Researcher: The target is calpain clp-1 from Rhabditida, possibly just one domain of it: MEICNLGPDVMDEIRQMTGVSVEEAGYKRWNARTHLGVWSGESAGGCRNYLNTFANNPQFGIEISGPDPEDADGLCTVIIAVLQKNRRELKPKGLDNLAIGFAVYEVDNIYGHLDRNFFATSKSIARSAAFINLREVTGRFRLPPGSYVIVPSTFEPGEEGEFMLRVFTNVTISSE

The starting minibinder is: HFSLLNVLMLFIEAFVNSPKEEKKETYRRLRRLMKRIRGYVSEDEKEEVDFHMNMLKNLYEQSQ

In silico complex, binder last:
């Protein structure tokens, strides 16, 4: 996605607010990945409080291959957003938003499916602040390079809906 | 030519890094800038701007 000309007043305000010009911002390499998913039937596993069904939620593997190029702390900025979709296509009228959230787990590799035993014995490295009845939930994290699995979920098992997961970072990411 | 994603993420980072006492004014100014940028971009790109405006709003509300 490219923009050509913002006008001098807009460009000046950007520099004032951010400390960098739009031209300098253009050299920073942000990447975004979009994943689609569904909570339905068995895959409507609910949050980690429901350990018997949590592993049934869709799982999204992400590899972060290096730190931010200009950061000395060796960490990567990762922004994760989960958006519930197509609410008008759901059965109940007036039930617009589910209580949604997500958790992030460090893994040895992104291949395969994490099971109940994994989640019973592993602590998430990051998570959304709360499960909330909003269209979108977002978190910003500083994570070491490595392999991760993101588990978007509703709070309660059995809540059904379509969702989109977006992951933003300024390093190269690989996903399964 | 400038990457829309990079500019939008620059705004998100500027908000996150702003001092707590300045968050409200920073949010208002960045929202206004995003709206102005929305006027310069294609219809397909408007969806990306709108997504980031909502992201900014969510991060602001979480900071309160």
């Amino acid at each position: 996605m490219e923009i050509c000309n913002l006008g001098p007043d807009v460009m000046d305000e950007i520099r004032q607010m951010t400390g960098v010009s739009v031209e300098e911002a253009g050299y920073k390499r942000w990447n975004a990945r979009t994943h689609l998913g569904v909570w339905s039937g068995e895959s409507a596993g609910g949050c980690r409080n429901y350990l018997n069904t949590f592993a049934n939620n869709p799982q999204f593997g992400i590899e972060i291959s290096g730190p931010d190029p200009e950061d000395a702390d060796g960490l990567c900025t990762v922004i994760i957003a989960v958006l519930q979709k197509n609410r008008r296509e759901l059965k109940p009228k007036g039930l617009d938003n589910l209580a949604i959230g997500f958790a992030v787990y460090e893994v040895d590799n992104i291949y395969g499916h994490l099971d109940r035993n994994f989640f019973a014995t592993s602590k998430s490295i990051a998570r959304s602040a709360a499960f909330i009845n909003l269209r979108e939930v977002t978190g910003r994290f500083r994570l070491p390079p490595g392999s991760y699995v993101i588990v978007p979920s509703t709070f309660e098992p059995g809540e059904e809906g379509e969702f989109m997961l977006r992951v933003f970072t300024n390093v190269t990411i690989s996903s399964e | 030519h400038f990457s829309l994603l990079n500019v939008l993420m620059l705004f998100i980072e500027a908000f996150v890094n702003s001092p707590k006492e300045e968050k409200k004014e920073t949010y208002r100014r960045l929202r206004r800038l995003m709206k102005r940028i929305r006027g310069y971009v294609s219809e397909d790109e408007k969806e990306e701007v709108d997504f980031h405006m909502n992201m900014l709003k969510n991060l602001y509300e979480q900071s309160q």

Modeller: All structures here are computed, and each change in binding is a prediction about the interface, not a measurement.

Researcher: What happens with the binder mutations A14→S + L33→I + E45→M + N58→T?

Modeller: The modelled interface deteriorates. S14 loosens against target T18, I33 trades target I14 for M17, and T58 loses the hydrogen bond to target E136's backbone. M45 reaches more of the target's N-terminus, apparently without compensating. The starting sequence remains the parent.

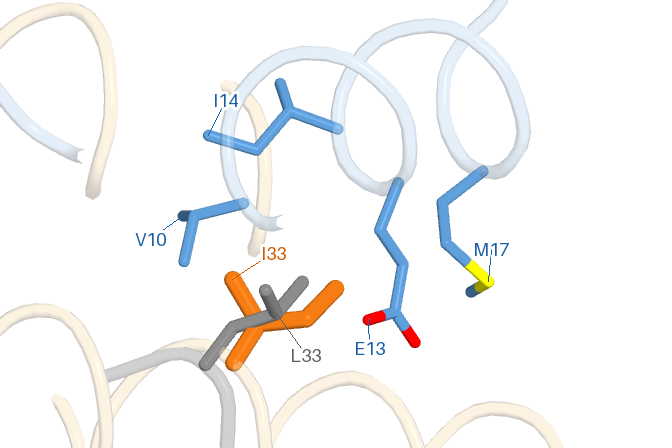
L33→I near target E13, I14 and M17, with the old side chain gray, the new one orange and target residues blue. Throughout, dashed lines are the polar contacts of just the one model drawn; the discussion ignores those that don't recur across predictions.

Researcher: And Y40→F + Q62→E?

Modeller: This candidate's modelled interface also deteriorates. Without the hydroxyl, F40 keeps target L6 but loses N5, while E62 gives up the hydrogen bond to target T138's backbone. Either loss could matter.

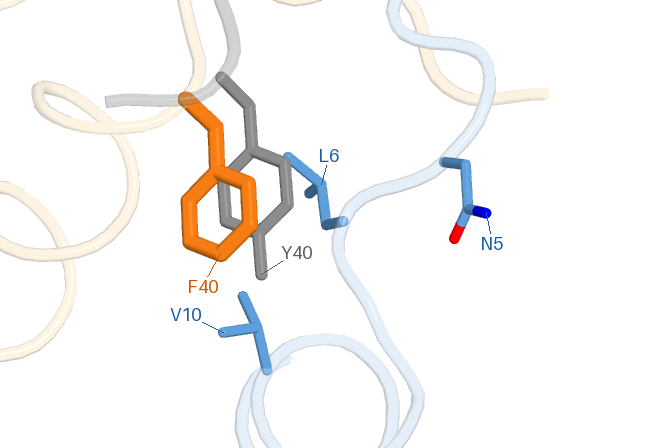
Y40→F beside target N5, L6 and V10.

Researcher: What about N6→W + R29→K + E48→W + N54→Y?

Modeller: The modelled interface deteriorates sharply, with no reliable placement of the binder. In the parent sequence, N6 hydrogen-bonds to the target backbone at A25, K28 and W30, R29 to target Q16 and N54 to target E136, while E48 forms a salt bridge with target R166. Bulky rings may disrupt these polar links.

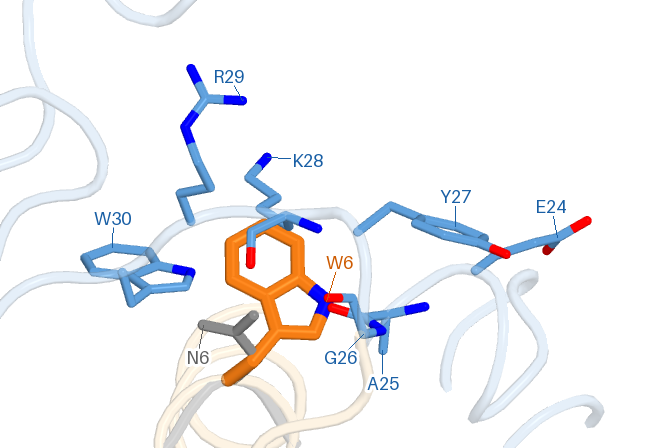
N6→W overlaid on the parent's pose, near target E24 through W30.

Researcher: How does L5→F + R29→D fare?

Modeller: The modelled interface deteriorates, and the pose is uncertain. L5 lies against target W30, N31 and F168, where a ring might not fit. Aspartate at 29 may be too short to reach target Q16 and M17 as arginine does.

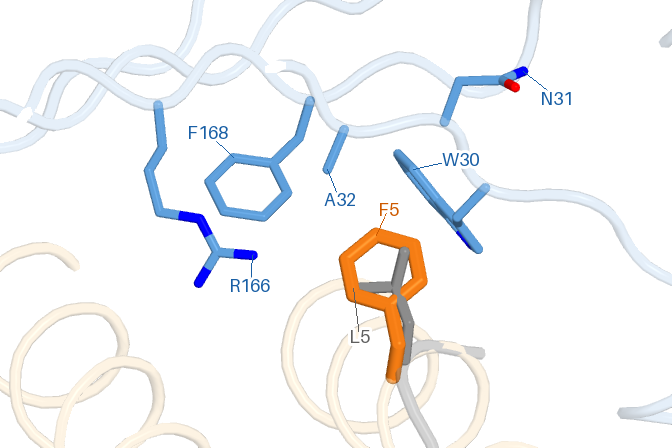
L5→F near target W30, N31 and F168.

Researcher: Take F2→Y + S3→D + M9→L + N58→Q.

Modeller: Together they make the modelled interface deteriorate. Y2 adds target L6, M11 and E23, Q58 adds a backbone hydrogen bond at target T138, and D3 stays peripheral. L9 loses target I79 and L5 loses target N31, but such mixed changes don't clearly explain the result.

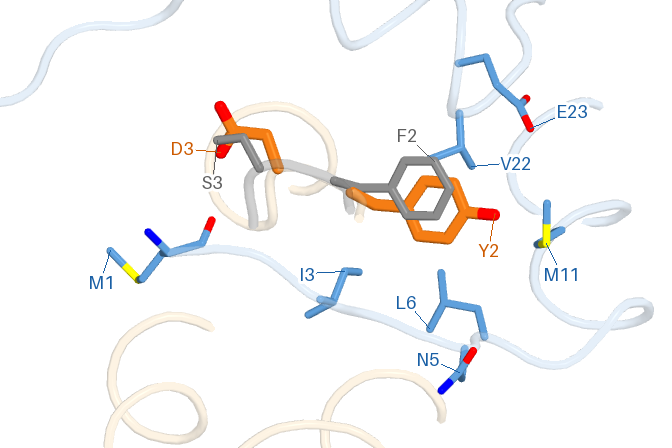
F2→Y and S3→D near target M1, I3, M11, V22 and E23.

Researcher: What comes of F2→L + S3→Q + L30→N + M55→A?

Modeller: Again the modelled interface deteriorates. L2 retains the backbone pairing with target I3, and Q3 only grazes the target. However, N30 slackens against target M17, and A55 no longer reaches target I79 and F168. Lost hydrophobic packing is a plausible cause.

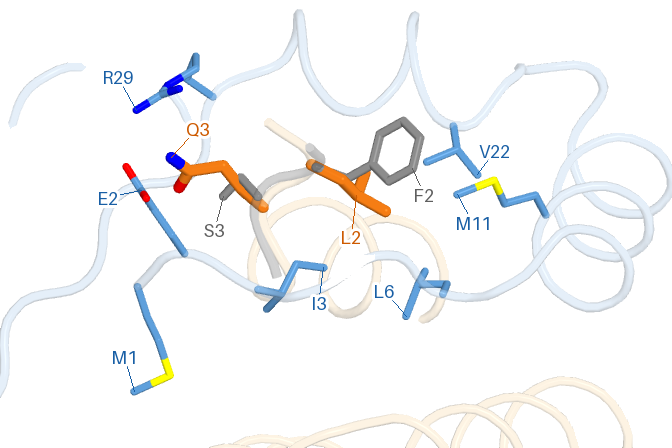
F2→L and S3→Q near target M1, E2, I3 and V22.

Researcher: And V7→I + A14→Y?

Modeller: The modelled interface improves, making this the parent sequence. Both mutations enlarge side chains on the binder's first helix. I7 settles against target V22, which valine only brushed. Y14 keeps alanine's contact with target T18, adds packing on M17 and hydrogen-bonds to its backbone. These gains seem to outweigh hydrogen bonds lost by binder N6 and R29, though neither mutation can take sole credit.

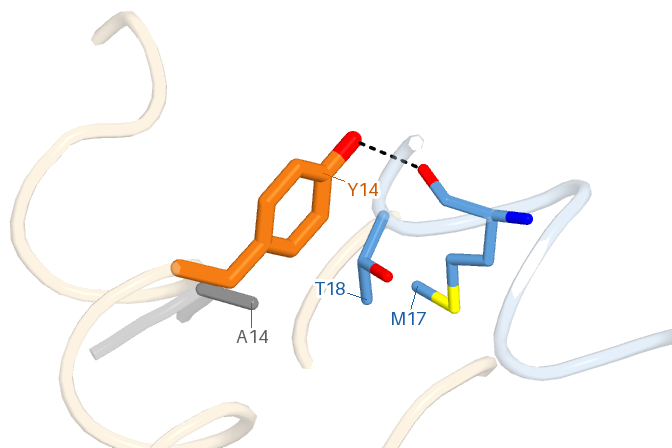
A14→Y beside target M17 and T18.

Researcher: What does L10→Y + M55→Q do?

Modeller: The modelled interface deteriorates badly. Y10 keeps target T18 and V20 and adds A25, but Q55 leaves target I79 and F168 for T138. Putting a polar amide at that hydrophobic patch may be costly, as may tyrosine's hydroxyl.

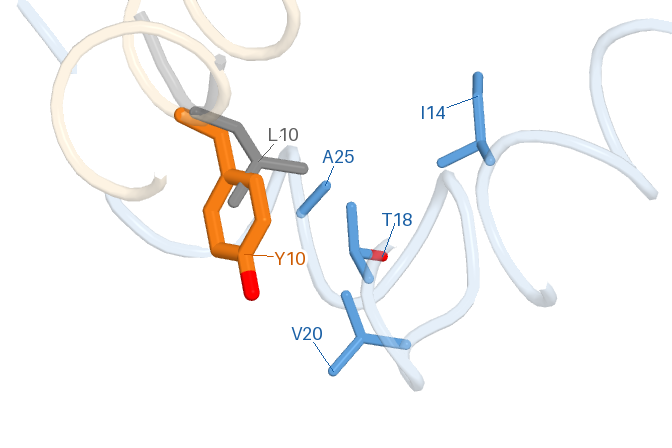
L10→Y near target I14, T18, V20 and A25.

Researcher: How about F2→Q + S3→N + M9→R + Y40→W?

Modeller: The modelled interface deteriorates severely, leaving no trustworthy pose. In the parent sequence, F2 covers target I3, M11, V22 and E23, M9 meets target W30, I79 and F168, and Y40 rests on target L6, G7 and V10. Polar or charged replacements at 2 and 9 probably suit these largely nonpolar surfaces poorly.

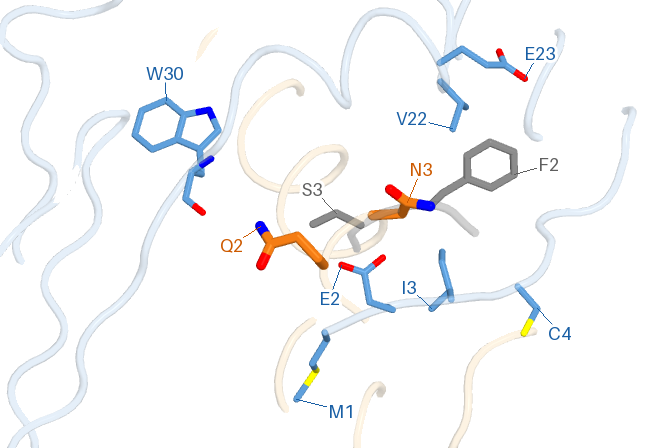
F2→Q and S3→N overlaid on the parent's pose, near target M1 through C4, V22 and E23.

Researcher: Consider S3→Y + E13→R + Y14→F + Q62→R.

Modeller: Here the modelled interface deteriorates greatly, and the binder's placement is doubtful. Binder E13 pairs with target R140, so arginine could turn attraction into repulsion. F14 lacks the hydroxyl to bond with target M17's backbone, and Q62's bond to target T138 is also at risk.

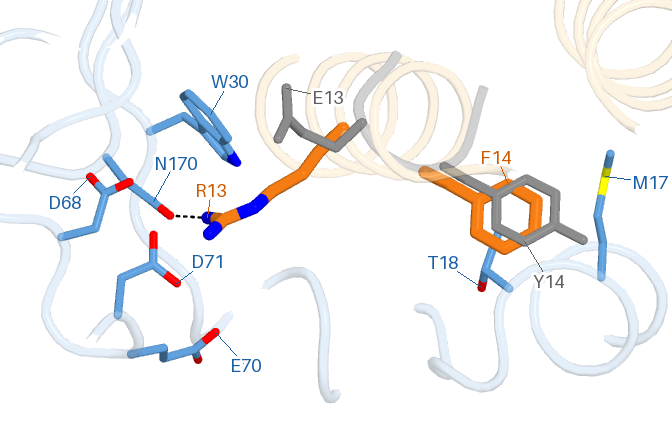
E13→R and Y14→F, with target residues including M17, T18 and W30.

Researcher: What about L10→F alone?

Modeller: The modelled interface improves, and this candidate becomes the parent sequence. Phenylalanine keeps leucine's contacts with target T18 and V20 and extends to A25, probably filling this nonpolar patch better. Tyrosine reaches the same residues, so that earlier setback more likely comes from its hydroxyl or from M55→Q than from ring size.

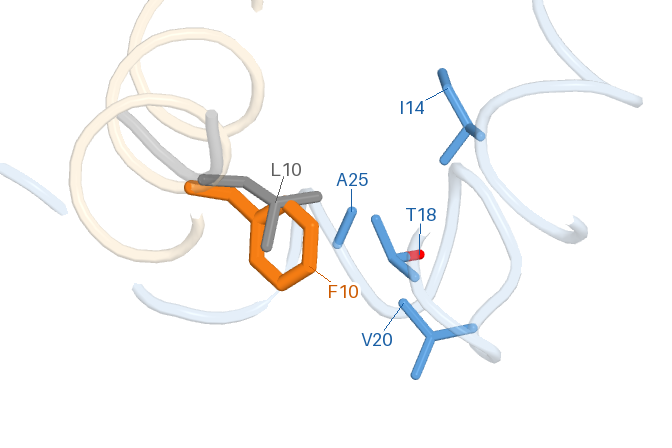
L10→F near target I14, T18, V20 and A25.

Researcher: And F10→L + Y14→A + Y40→K + N58→Q?

Modeller: The modelled interface deteriorates steeply. L10 touches the same target residues as the larger ring, but A14 loses the hydrogen bond to target M17 and most of the packing on M17 and T18. K40 trades target G7 for V10, and Q58 still bonds to target E136 and T138. Removing aromatic bulk is a likely cause.

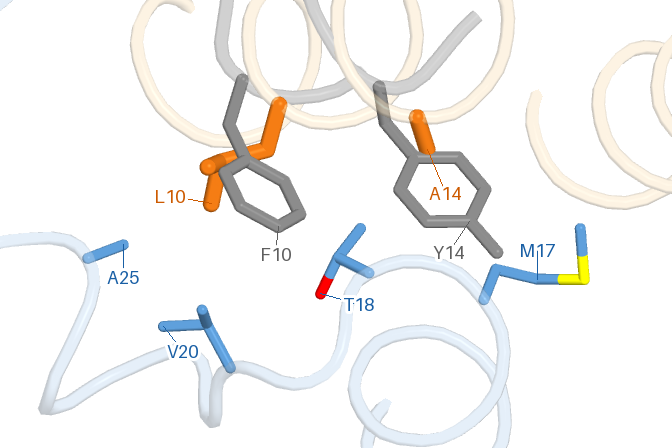
F10→L and Y14→A near target M17, T18, V20 and A25.

Researcher: What happens with F2→Y + N6→Q + M9→L + L59→F?

Modeller: The modelled interface improves, giving a new parent sequence. The longer Q6 lies along target G26, Y27, K28 and W30, hydrogen-bonding to the backbone of R29 and W30. F59, on the third helix, spreads from target T138 to G139 and R140. Y2 keeps its backbone bond to target I3 while shifting its packing from I3 to M11, and L9 retains target W30 and F168. F2→Y and M9→L also appear in an earlier, poorer candidate, so Q6 and F59 are plausible contributors, though neither is isolated.

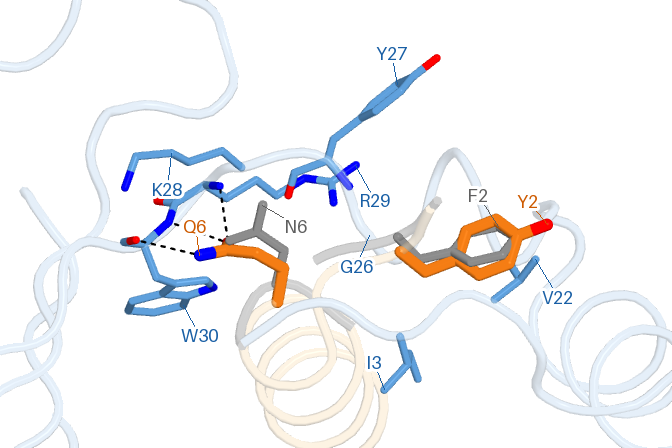
F2→Y and N6→Q near target I3, V22 and G26 through W30.

Researcher: How does L4→I + Y14→W + L30→I + E48→D compare?

Modeller: Its modelled interface deteriorates markedly. I4 loses the backbone hydrogen bond to target M1. W14 still covers target M17 and T18 but without tyrosine's hydrogen bond, suggesting that bulk may not suffice. I30 keeps target M17, and D48 keeps the salt bridge to target R166 but loses M1.

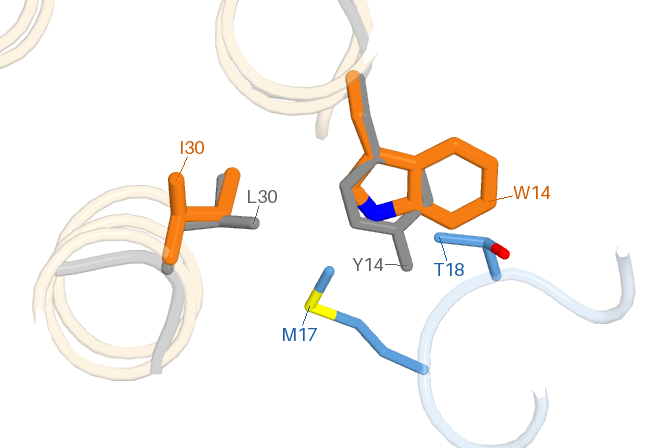
Y14→W and L30→I beside target M17 and T18.

Researcher: Take L5→T + Q6→N + I7→V + N58→Q.

Modeller: The modelled interface deteriorates. The shorter N6 bonds to target G26's backbone instead of R29 and W30, and loses Y27 and K28. T5 stays on target F168, and V7 moves from target A25 to V22. Q58 gains backbone bonds to target E136 and T138, yet binder Q62 loses its own, so added hydrogen bonds need not bring a net gain.

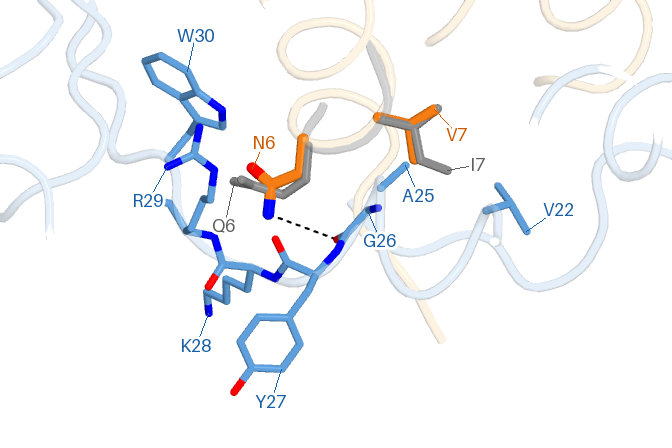
Q6→N and I7→V near target V22 and A25 through W30.

Researcher: And I7→M + F10→G?

Modeller: The modelled interface deteriorates heavily. Glycine gives up the packing on target T18, V20 and A25, and may destabilize the binder's helix. M7 turns from target A25 toward I3 and L6, while binder Q6 loses part of its hold on the target loop.

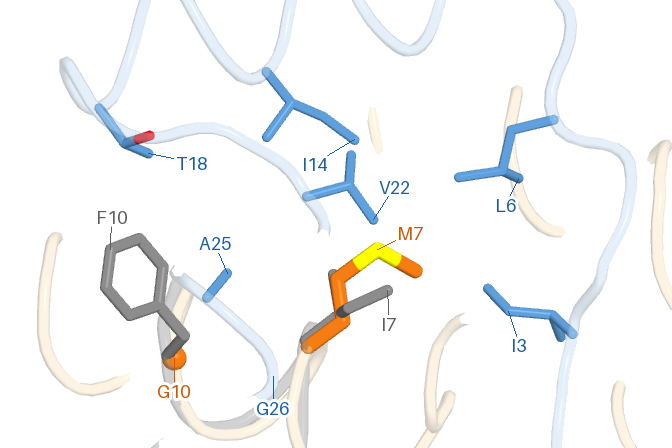
I7→M and F10→G near target I3, L6, T18 and A25.

Researcher: What about S3→D + L5→Q + F10→L + E45→Q?

Modeller: With these the modelled interface deteriorates. Polar Q5 slips off target F168, and L10, although touching the same target residues, undoes a mutation that helps on its own. Positions 3 and 45 only skim the target's N-terminus before and after, so they probably matter less.

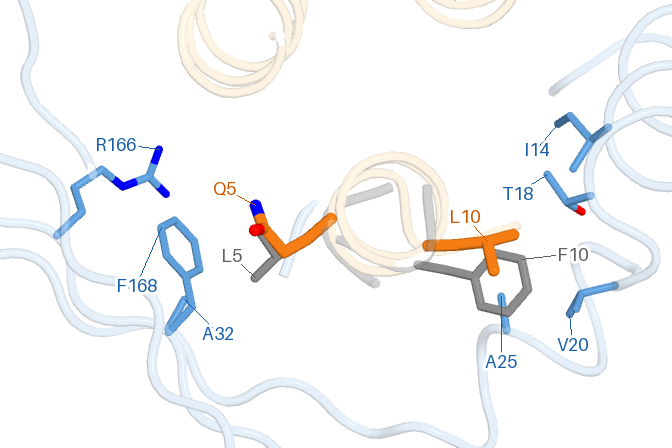
F10→L and L5→Q near target T18, V20, A25 and F168.

Researcher: And K24→R?

Modeller: The modelled interface is essentially unchanged, so the parent sequence stays. This second-helix position makes no lasting target contact with either side chain, and the charge is conserved.

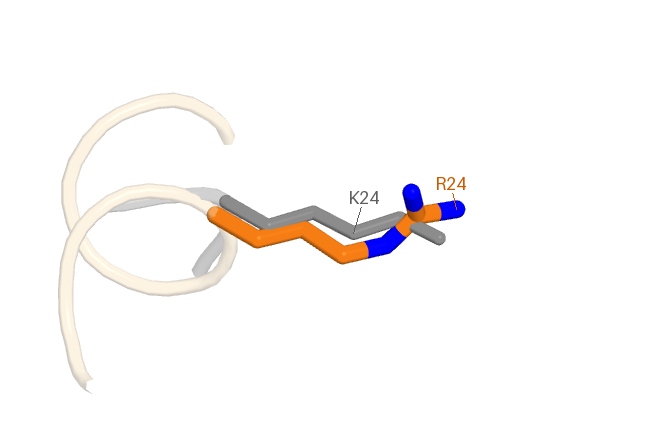
K24→R, with no target residue close enough to draw.

Researcher: Which design comes out best?

Modeller: The one carrying F2→Y + N6→Q + V7→I + M9→L + L10→F + A14→Y + L59→F, whose predicted interface is confident and far better than the starting one: HYSLLQILLFFIEYFVNSPKEEKKETYRRLRRLMKRIRGYVSEDEKEEVDFHMNMLKNFYEQSQ

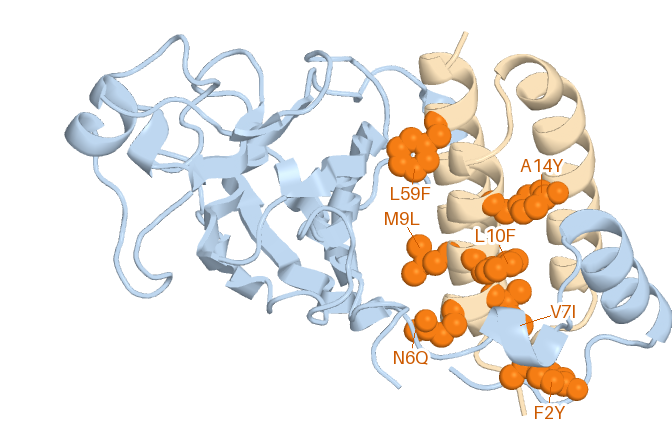
The final complex, with the target pale blue, the binder pale orange and side chains that differ from the start as orange spheres.

Researcher: What does this target want from a binder?

Modeller: The predictions favor aromatic side chains against the target's M17, T18, V20 and A25. Phenylalanine at binder position 10 has the clearest support, alongside tyrosine at 14 for packing plus a backbone hydrogen bond, and isoleucine at 7. They also favor hydrophobic residues at 5, 9, 51 and 55 over the target's sheet around I79 and F168, and at 30 against target M17.

Around that core, the favored design has glutamine at 6 bonding to the backbone of target R29 and W30, phenylalanine at 59 along target T138 to R140, and glutamine at 62 bonding to T138. Tyrosine at 2 and leucine at 4 pair their backbones with the target's N-terminus, and tyrosine at 40 covers target L6 and V10. Glutamates at 13 and 48 complement target R140 and R166.

Most of this evidence comes from combined mutations, but the predictions argue against shrinking positions 10 or 14, putting polar residues at 5, 9 or 55, reversing the charge at 13, or swapping the polar contacts at 6 and 48 for bulky rings.